# Reading side-chain swaps in a minibinder for Eco29kI

The target is the bacterial restriction endonuclease Eco29kI: MATDEYNPLDYANLTKNCVQELMTRGPYPLEFPEPFFGSGVYALFYTGSFAPYRPIRSIEATWPIYVGKAVPPGARKGAKSSGPSRALFQRLREHRDSIKAADNLSPDDFVCRYLVVTPLWITMAERFLIENFQPVWNVCIEGFGLHDPGSGRYQGQRSWWDVLHPGRSWAKRLKETRSRGEADKLVREFLRNHKPGSSMPALDADPSHFMEDDED

The starting minibinder is: SKEESMERLEELRDDFIDALRDGGADAQDALQRLFSFVQELEQNGAGSFSESELFEFFEEMDRMMDEALR

Backbone model:
Amino acid sequence: MATDEYNPLDYANLTKNCVQELMTRGPYPLEFPEPFFGSGVYALFYTGSFAPYRPIRSIEATWPIYVGKAVPPGARKGAKSSGPSRALFQRLREHRDSIKAADNLSPDDFVCRYLVVTPLWITMAERFLIENFQPVWNVCIEGFGLHDPGSGRYQGQRSWWDVLHPGRSWAKRLKETRSRGEADKLVREFLRNHKPGSSMPALDADPSHFMEDDED
Amino acid sequence: SKEESMERLEELRDDFIDALRDGGADAQDALQRLFSFVQELEQNGAGSFSESELFEFFEEMDRMMDEALR
Repeated sequence: MATDEYNPLDYANLTKNCVQELMTRGPYPLEFPEPFFGSGVYALFYTGSFAPYRPIRSIEATWPIYVGKAVPPGARKGAKSSGPSRALFQRLREHRDSIKAADNLSPDDFVCRYLVVTPLWITMAERFLIENFQPVWNVCIEGFGLHDPGSGRYQGQRSWWDVLHPGRSWAKRLKETRSRGEADKLVREFLRNHKPGSSMPALDADPSHFMEDDED
Repeated sequence: SKEESMERLEELRDDFIDALRDGGADAQDALQRLFSFVQELEQNGAGSFSESELFEFFEEMDRMMDEALR
């Protein structure tokens, strides 16, 4: 029986390869003087001195604070004939603007890595990276990736991210039902076990092990 | 055909999601069959599918995984 057969399509191996490929790119400053082509996945890394983020400060860009994806627009029928996308460039610029708007963050305190991925695999690649790193902006304090809801749609709650990092003008119009002290406590508590060198639950090839703690 | 390939993708996805709902015992094997078929489509040209169609397929699968694991 071949009970020890290596399968490169095992979930754990796909995750390892995705992480390894991402880490061979960059890191780059969170500033892009010229547009570039590609869609795919990316990670942001914090290099600054905001005290709640000290456990994940990552000068060598090895432990991300955020993972996301950049996909061609949903209206891109026939995308194979329309030329290469700038989705990664556009998405990273939006994130730079959000960070710049925050009163207690600076784009200079971030670097990024990104991986151009064929559209077929973008969603799973993002999932692999988020499951592997459990970034605080993805799992603990949500809201970084949101856009202005517009059209008077400001009856919702201000996100944890906008509570901790106030400054986005449209977010100030949302209901403030959460406090900065609560957000700070959530981050400090989360990062006790989600930082470089933490003993994370073992990631087996069994996808059912990935159901824990994805609701924050 | 494109329709046959999409039906096969949906069958393989549904097998994987069912395995997750049943406690996960067969989920790795089901996922390997799905990803093996996706790789086969890529090698033989997934040109009949738009990028939007394949993206939407995996977005739906990601939502179904989250629901099944809850």

Every structure and outcome here comes from computation, with nothing measured in an assay.

## Variant 1

What happens to the starting design with V to W at position 38, D to Q at 62 and M to E at 65?

Prediction: The set is strongly deleterious, leaving no reliable pose. In the parent, V38 on helix 2 rests against target L120 and W121, while D62 and M65 on helix 3 meet target R127. Tryptophan may crowd the first site, and glutamine gives up a salt bridge at the second.

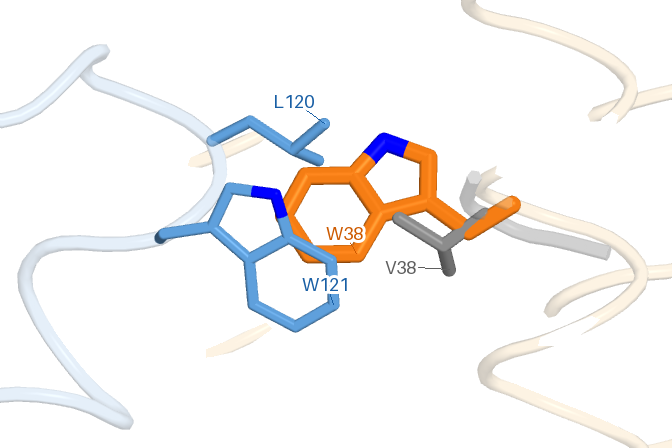
V to W at position 38, overlaid on the parent's pose near target L120 and W121, with the old side chain gray, the new one orange and target residues blue. Throughout, dashed lines are the polar contacts of just the one model drawn; the text follows the consensus of the predictions, so the two can differ.

## Variant 2

How does the parent take Q to L at position 28, E to L at 51 and D to Y at 66?

Prediction: These swaps are computed to be highly unfavorable, and the placement becomes uncertain. The parent's Q28 only grazes the target, E51 lies against target P119, and D66 pairs with target R127. Tyrosine cannot supply that salt bridge, a plausible part of the cost.

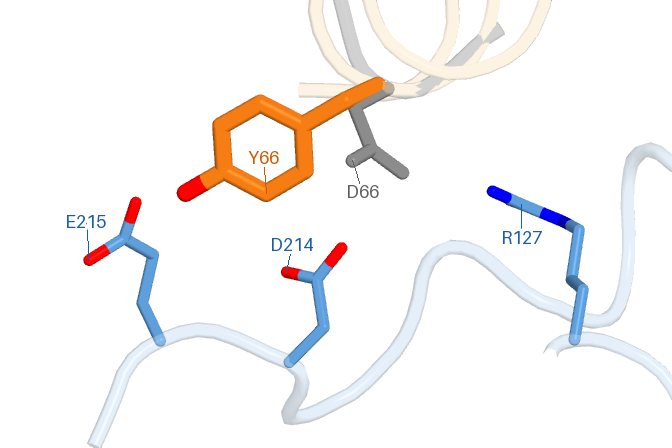
D to Y at position 66, overlaid on the parent's pose near target R127, D214 and E215.

## Variant 3

What follows from Q to D at position 32 and D to E at 62?

Prediction: The pair is strongly deleterious, with no dependable docking. The parent's Q32, on helix 2, hydrogen-bonds to target N7, which a shorter aspartate may not reach. Glutamate at 62 keeps the charge that pairs with target R127, but its extra length may fit poorly.

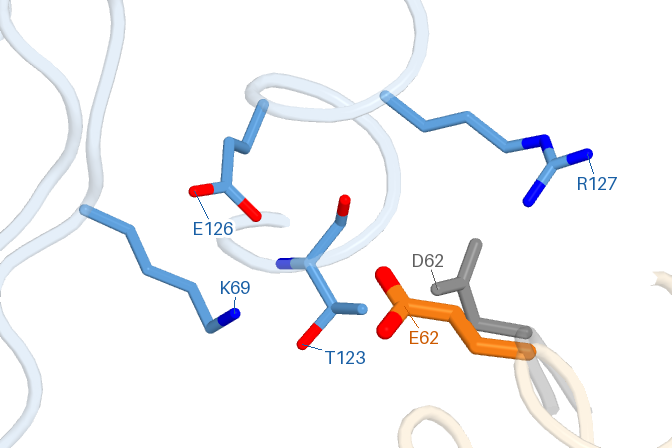
D to E at position 62, overlaid on the parent's pose near target T123 and R127.

## Variant 4

What about Q to M at position 28, S to Q at 50 and F to I at 58?

Prediction: The result is highly unfavorable, and no clear pose emerges. The parent's Q28 and loop residue S50 make only glancing contact, whereas F58 on helix 3 sits on target L120 and M124. A smaller, branched isoleucine probably covers this hydrophobic patch less well.

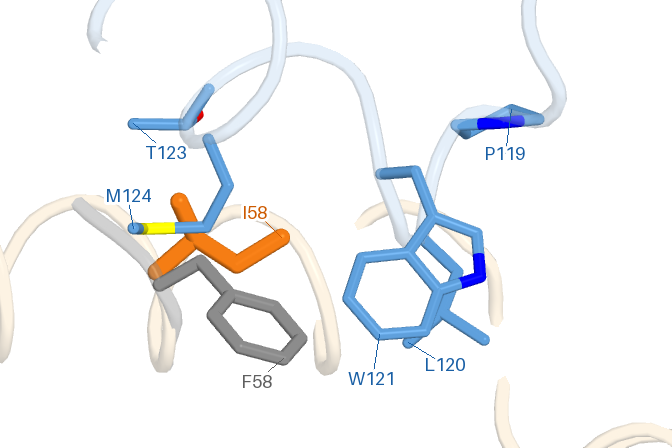
F to I at position 58, overlaid on the parent's pose near target L120 and M124.

## Variant 5

How do E to A at position 42, E to G at 51 and F to L at 58 fare?

Prediction: Together they are deleterious, and the pose is in doubt. The parent's E42, on helix 2, touches target L120 and hydrogen-bonds to target W121. All three swaps shrink side chains around target P119 to M124, so lost packing is a likely explanation.

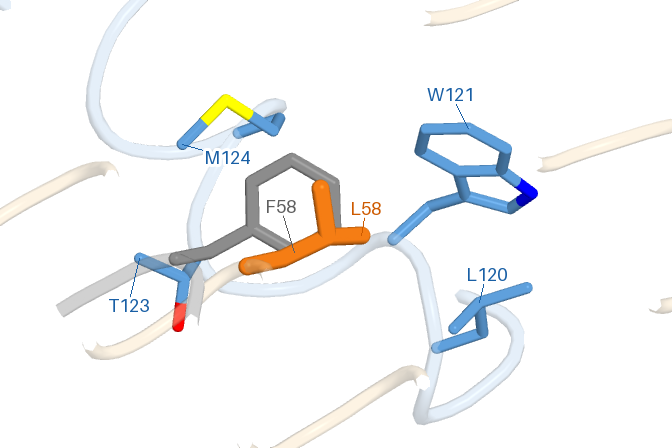
F to L at position 58, with target L120, W121 and M124.

## Variant 6

What is the effect of S to E at position 48, F to E at 49 and M to A at 65?

Prediction: This variant is computed to be unfavorable. The binder's loop gains little, as E48 brushes target K80 and E49 finds no stable partner. A65 scarcely reaches target R127, where methionine had packed. Binder E56 gains contact with target R76, but binder E51 leaves target P119.

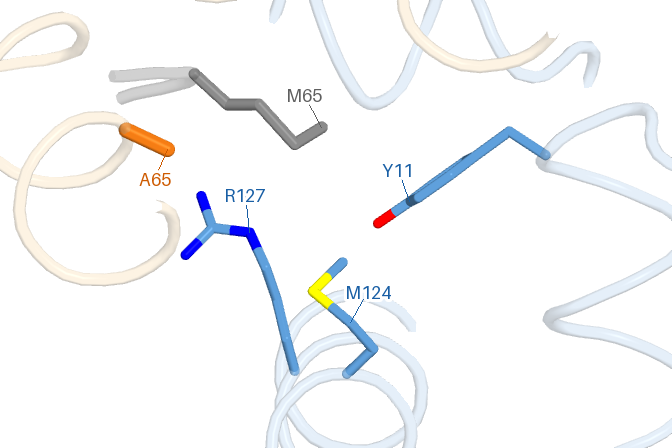
M to A at position 65, with target Y11, M124 and R127.

## Variant 7

Where do G to S at position 47, E to D at 53 and D to S at 62 lead?

Prediction: The combination is neutral, so the parent is kept. Binder positions 47 and 53 have no lasting target contact before or after. S62 trades the salt bridge with target R127 for hydrogen bonds, one involving backbone, and binder Q32 gains packing on target L9. Charge at 62 thus seems dispensable when a small polar group can still bond.

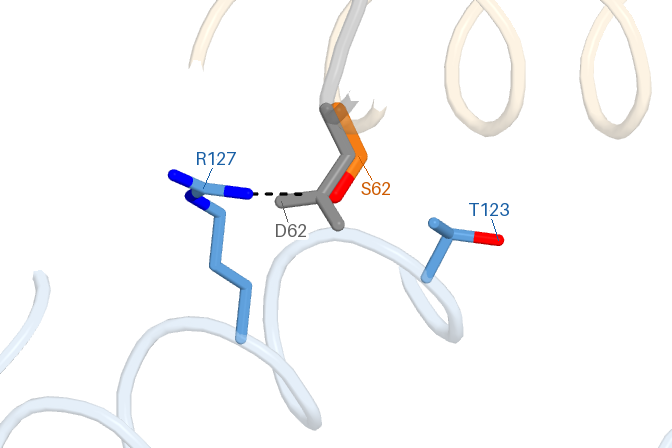
D to S at position 62, with target T123 and R127.

## Variant 8

What comes of F to A at position 35, L to M at 54 and E to K at 59?

Prediction: They prove strongly deleterious, with no trustworthy pose. In the parent, F35 on helix 2 packs against target L14, W121 and F128, and L54 against target L120. Binder E59 on helix 3 pairs with target K69 and hydrogen-bonds to target T123. Removing the ring could leave a cavity, and reversing the charge could repel target K69.

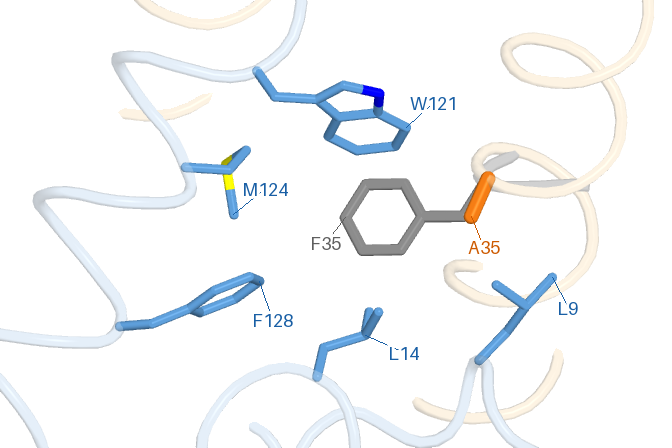
F to A at position 35, overlaid on the parent's pose near target L14, W121 and F128.

## Variant 9

How does the design respond to E to Q at position 42 and L to R at 69?

Prediction: The pair is beneficial, and this variant becomes the parent. Binder Q42 still lies on target L120 but loses the hydrogen bond to target W121. At the end of helix 3, leucine only skimmed target R127 and F210; arginine forms a salt bridge with target E131. That bridge may outweigh the nearby positive charge of target R127, though neither swap is tested alone. Binder Q32 also gains packing on target L9.

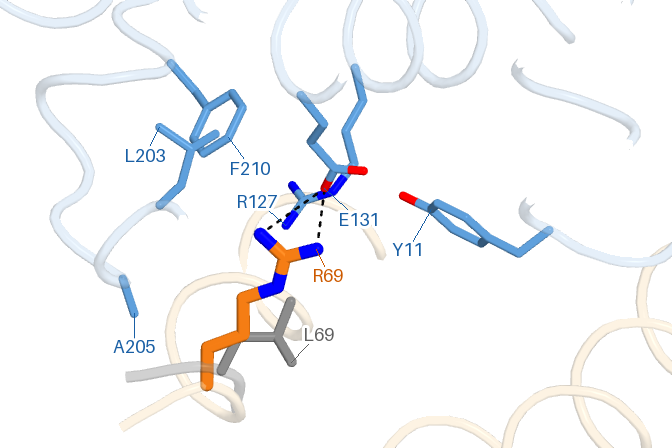
L to R at position 69, with the old binder overlaid on the new pose near target R127, E131 and F210.

## Variant 10

What happens to the new parent with F to S at position 35, E to Q at 56 and R to Y at 70?

Prediction: The outcome is highly unfavorable, and the docking is unresolved. The parent's E56 hardly meets target R76, and its terminal R70 hydrogen-bonds to the backbone of target A205. Serine at 35 removes the ring from target L14 and W121, as alanine did, suggesting that this site needs hydrophobic bulk.

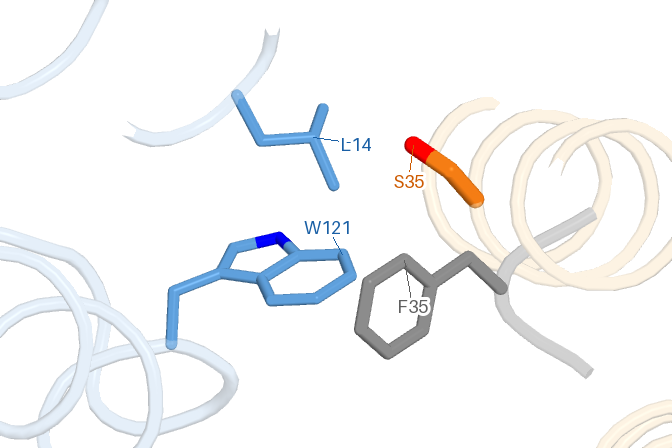
F to S at position 35, with target L14 and W121.

## Variant 11

What do S to Y at position 52 and F to Y at 58 do?

Prediction: These swaps are deleterious. Binder Y58 keeps phenylalanine's partners, target L120, W121 and M124. On helix 3, S52 had hydrogen-bonded to the backbone of target A75, but Y52 lies on target P72 and P119 instead, and the pose moves. Despite some new packing, binder F55 loses target R76, and binder M65 loses target Y11 and M124. The bulk at 52 may drive the shift.

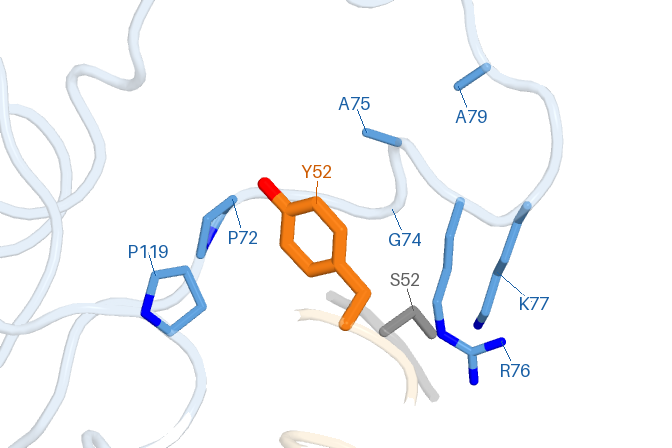
S to Y at position 52, with target P72, A75 and P119.

## Variant 12

How about S to E at position 36, F to Y at 55 and D to E at 62?

Prediction: The trio is computed to be highly unfavorable, with no credible placement. The parent's S36 just brushes target L9, while F55 on helix 3 nestles against target V71, A75 and R76, where an added hydroxyl may not fit. Glutamate at 62, also present in variant 3, is another suspect.

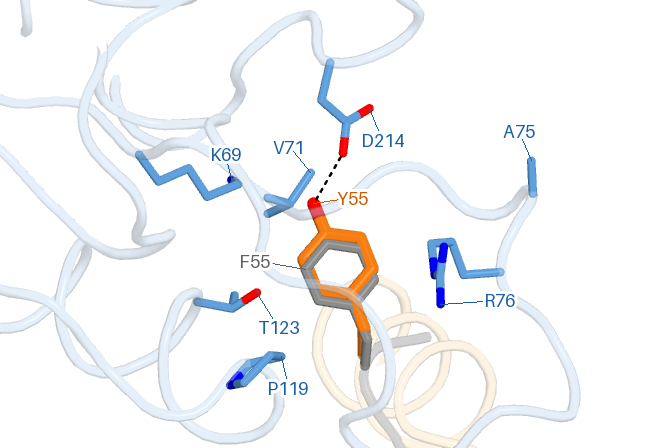
F to Y at position 55, with target V71, A75 and R76.

## Variant 13

What results from V to W at position 38, F to D at 55 and D to Q at 62?

Prediction: The effect is strongly deleterious, and no firm pose is found. Aspartate at 55 replaces a ring with a small charged group, probably a poor match for target V71 and A75. The other two swaps, beside target W121 and R127, repeat variant 1, so the blame cannot be separated.

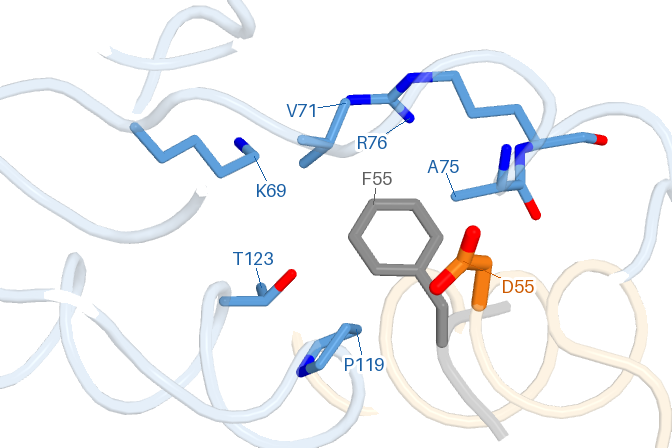
F to D at position 55, overlaid on the parent's pose near target V71, A75 and R76.

## Variant 14

What is the outcome of Q to Y at position 28 and D to N at 62?

Prediction: This pairing is highly unfavorable, leaving the pose undetermined. The parent's Q28, on helix 2, rests on target D10, where tyrosine may be too large. Asparagine at 62 gives up the salt bridge to target R127, but so did serine in a neutral variant, so charge loss alone is an incomplete explanation.

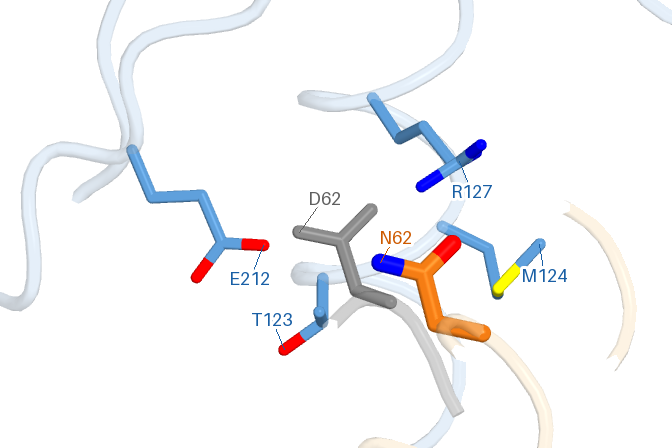
D to N at position 62, with target T123 and R127.

## Variant 15

What follows E to I at position 59 and R to F at 69?

Prediction: The two together are strongly deleterious, with no convincing pose. In the parent, E59 forms salt bridges with target K69 and R76 and hydrogen-bonds to target T123, while binder R69 pairs with target E131. Nonpolar replacements can make none of these bonds, which likely explains the decline.

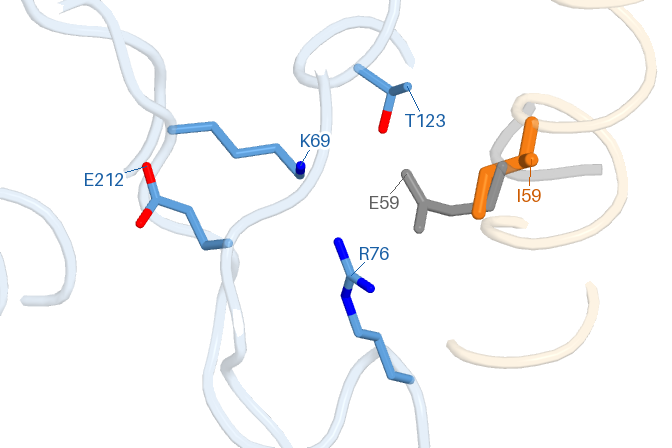
E to I at position 59, with target K69, R76 and T123.

## Variant 16

How do Q to N at position 28, S to A at 52 and E to L at 56 fare?

Prediction: The set is strongly beneficial, and all three swaps are kept. Binder N28 stays on target D10 and adds a hydrogen bond to the backbone of target Y11. Binder A52 gives up serine's bond to target A75 and settles against target G78. Binder L56 packs on target R76, which glutamate only grazed; arginine's hydrocarbon stem can suit a nonpolar neighbor. Binder F16 also gains target Y11, while binder D62 loses packing on target R127 but keeps its salt bridge. A closer fit at both sites may explain the gain, with no single swap isolated.

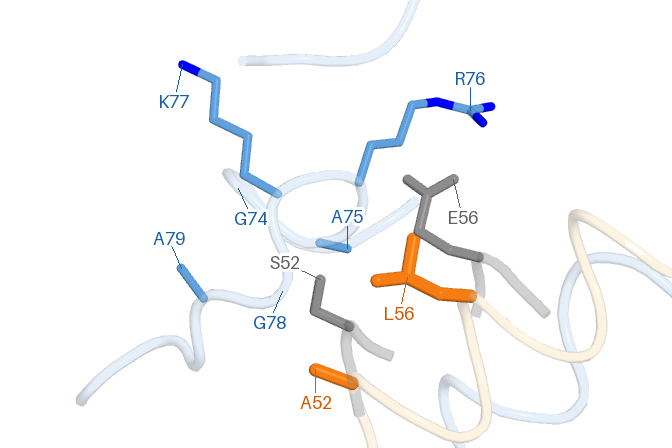
S to A at position 52 and E to L at 56, with target A75, R76 and G78.

## What the target asks of a binder

The best design is variant 16, which carries N28, Q42, A52, L56 and R69, has a confidently modelled interface and is predicted to be far more favorable than the start: SKEESMERLEELRDDFIDALRDGGADANDALQRLFSFVQELQQNGAGSFSEAELFLFFEEMDRMMDEARR

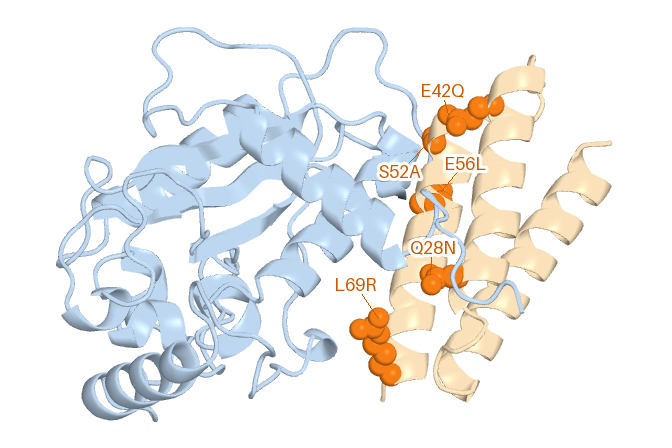
The final complex, with the target pale blue, the binder pale orange and side chains that differ from the start as orange spheres.

Since every variant combines swaps, the preferences at individual positions are inferences. The predictions favor a hydrophobic center, with binder F35, V38, L54, F58, M61 and M65 covering target L14, L120, W121 and M124. Binder F55 and L56 extend this packing to target V71, A75 and R76, with a small side chain at 52.

Around that center, they favor an acid at binder position 59 for target K69 and R76, short acids at 62 and 66 for target R127, and arginine at 69 for target E131. Serine at 62 also appears tolerated. On helix 2, amides suit positions 28, 32 and 42, facing target Y11, N7 and L120 respectively.

The predictions argue against replacing the phenylalanines at binder positions 35, 55 and 58, adding bulk at 28, 38 or 52, lengthening the side chain at 62, or removing the charges at 59, 66 and 69.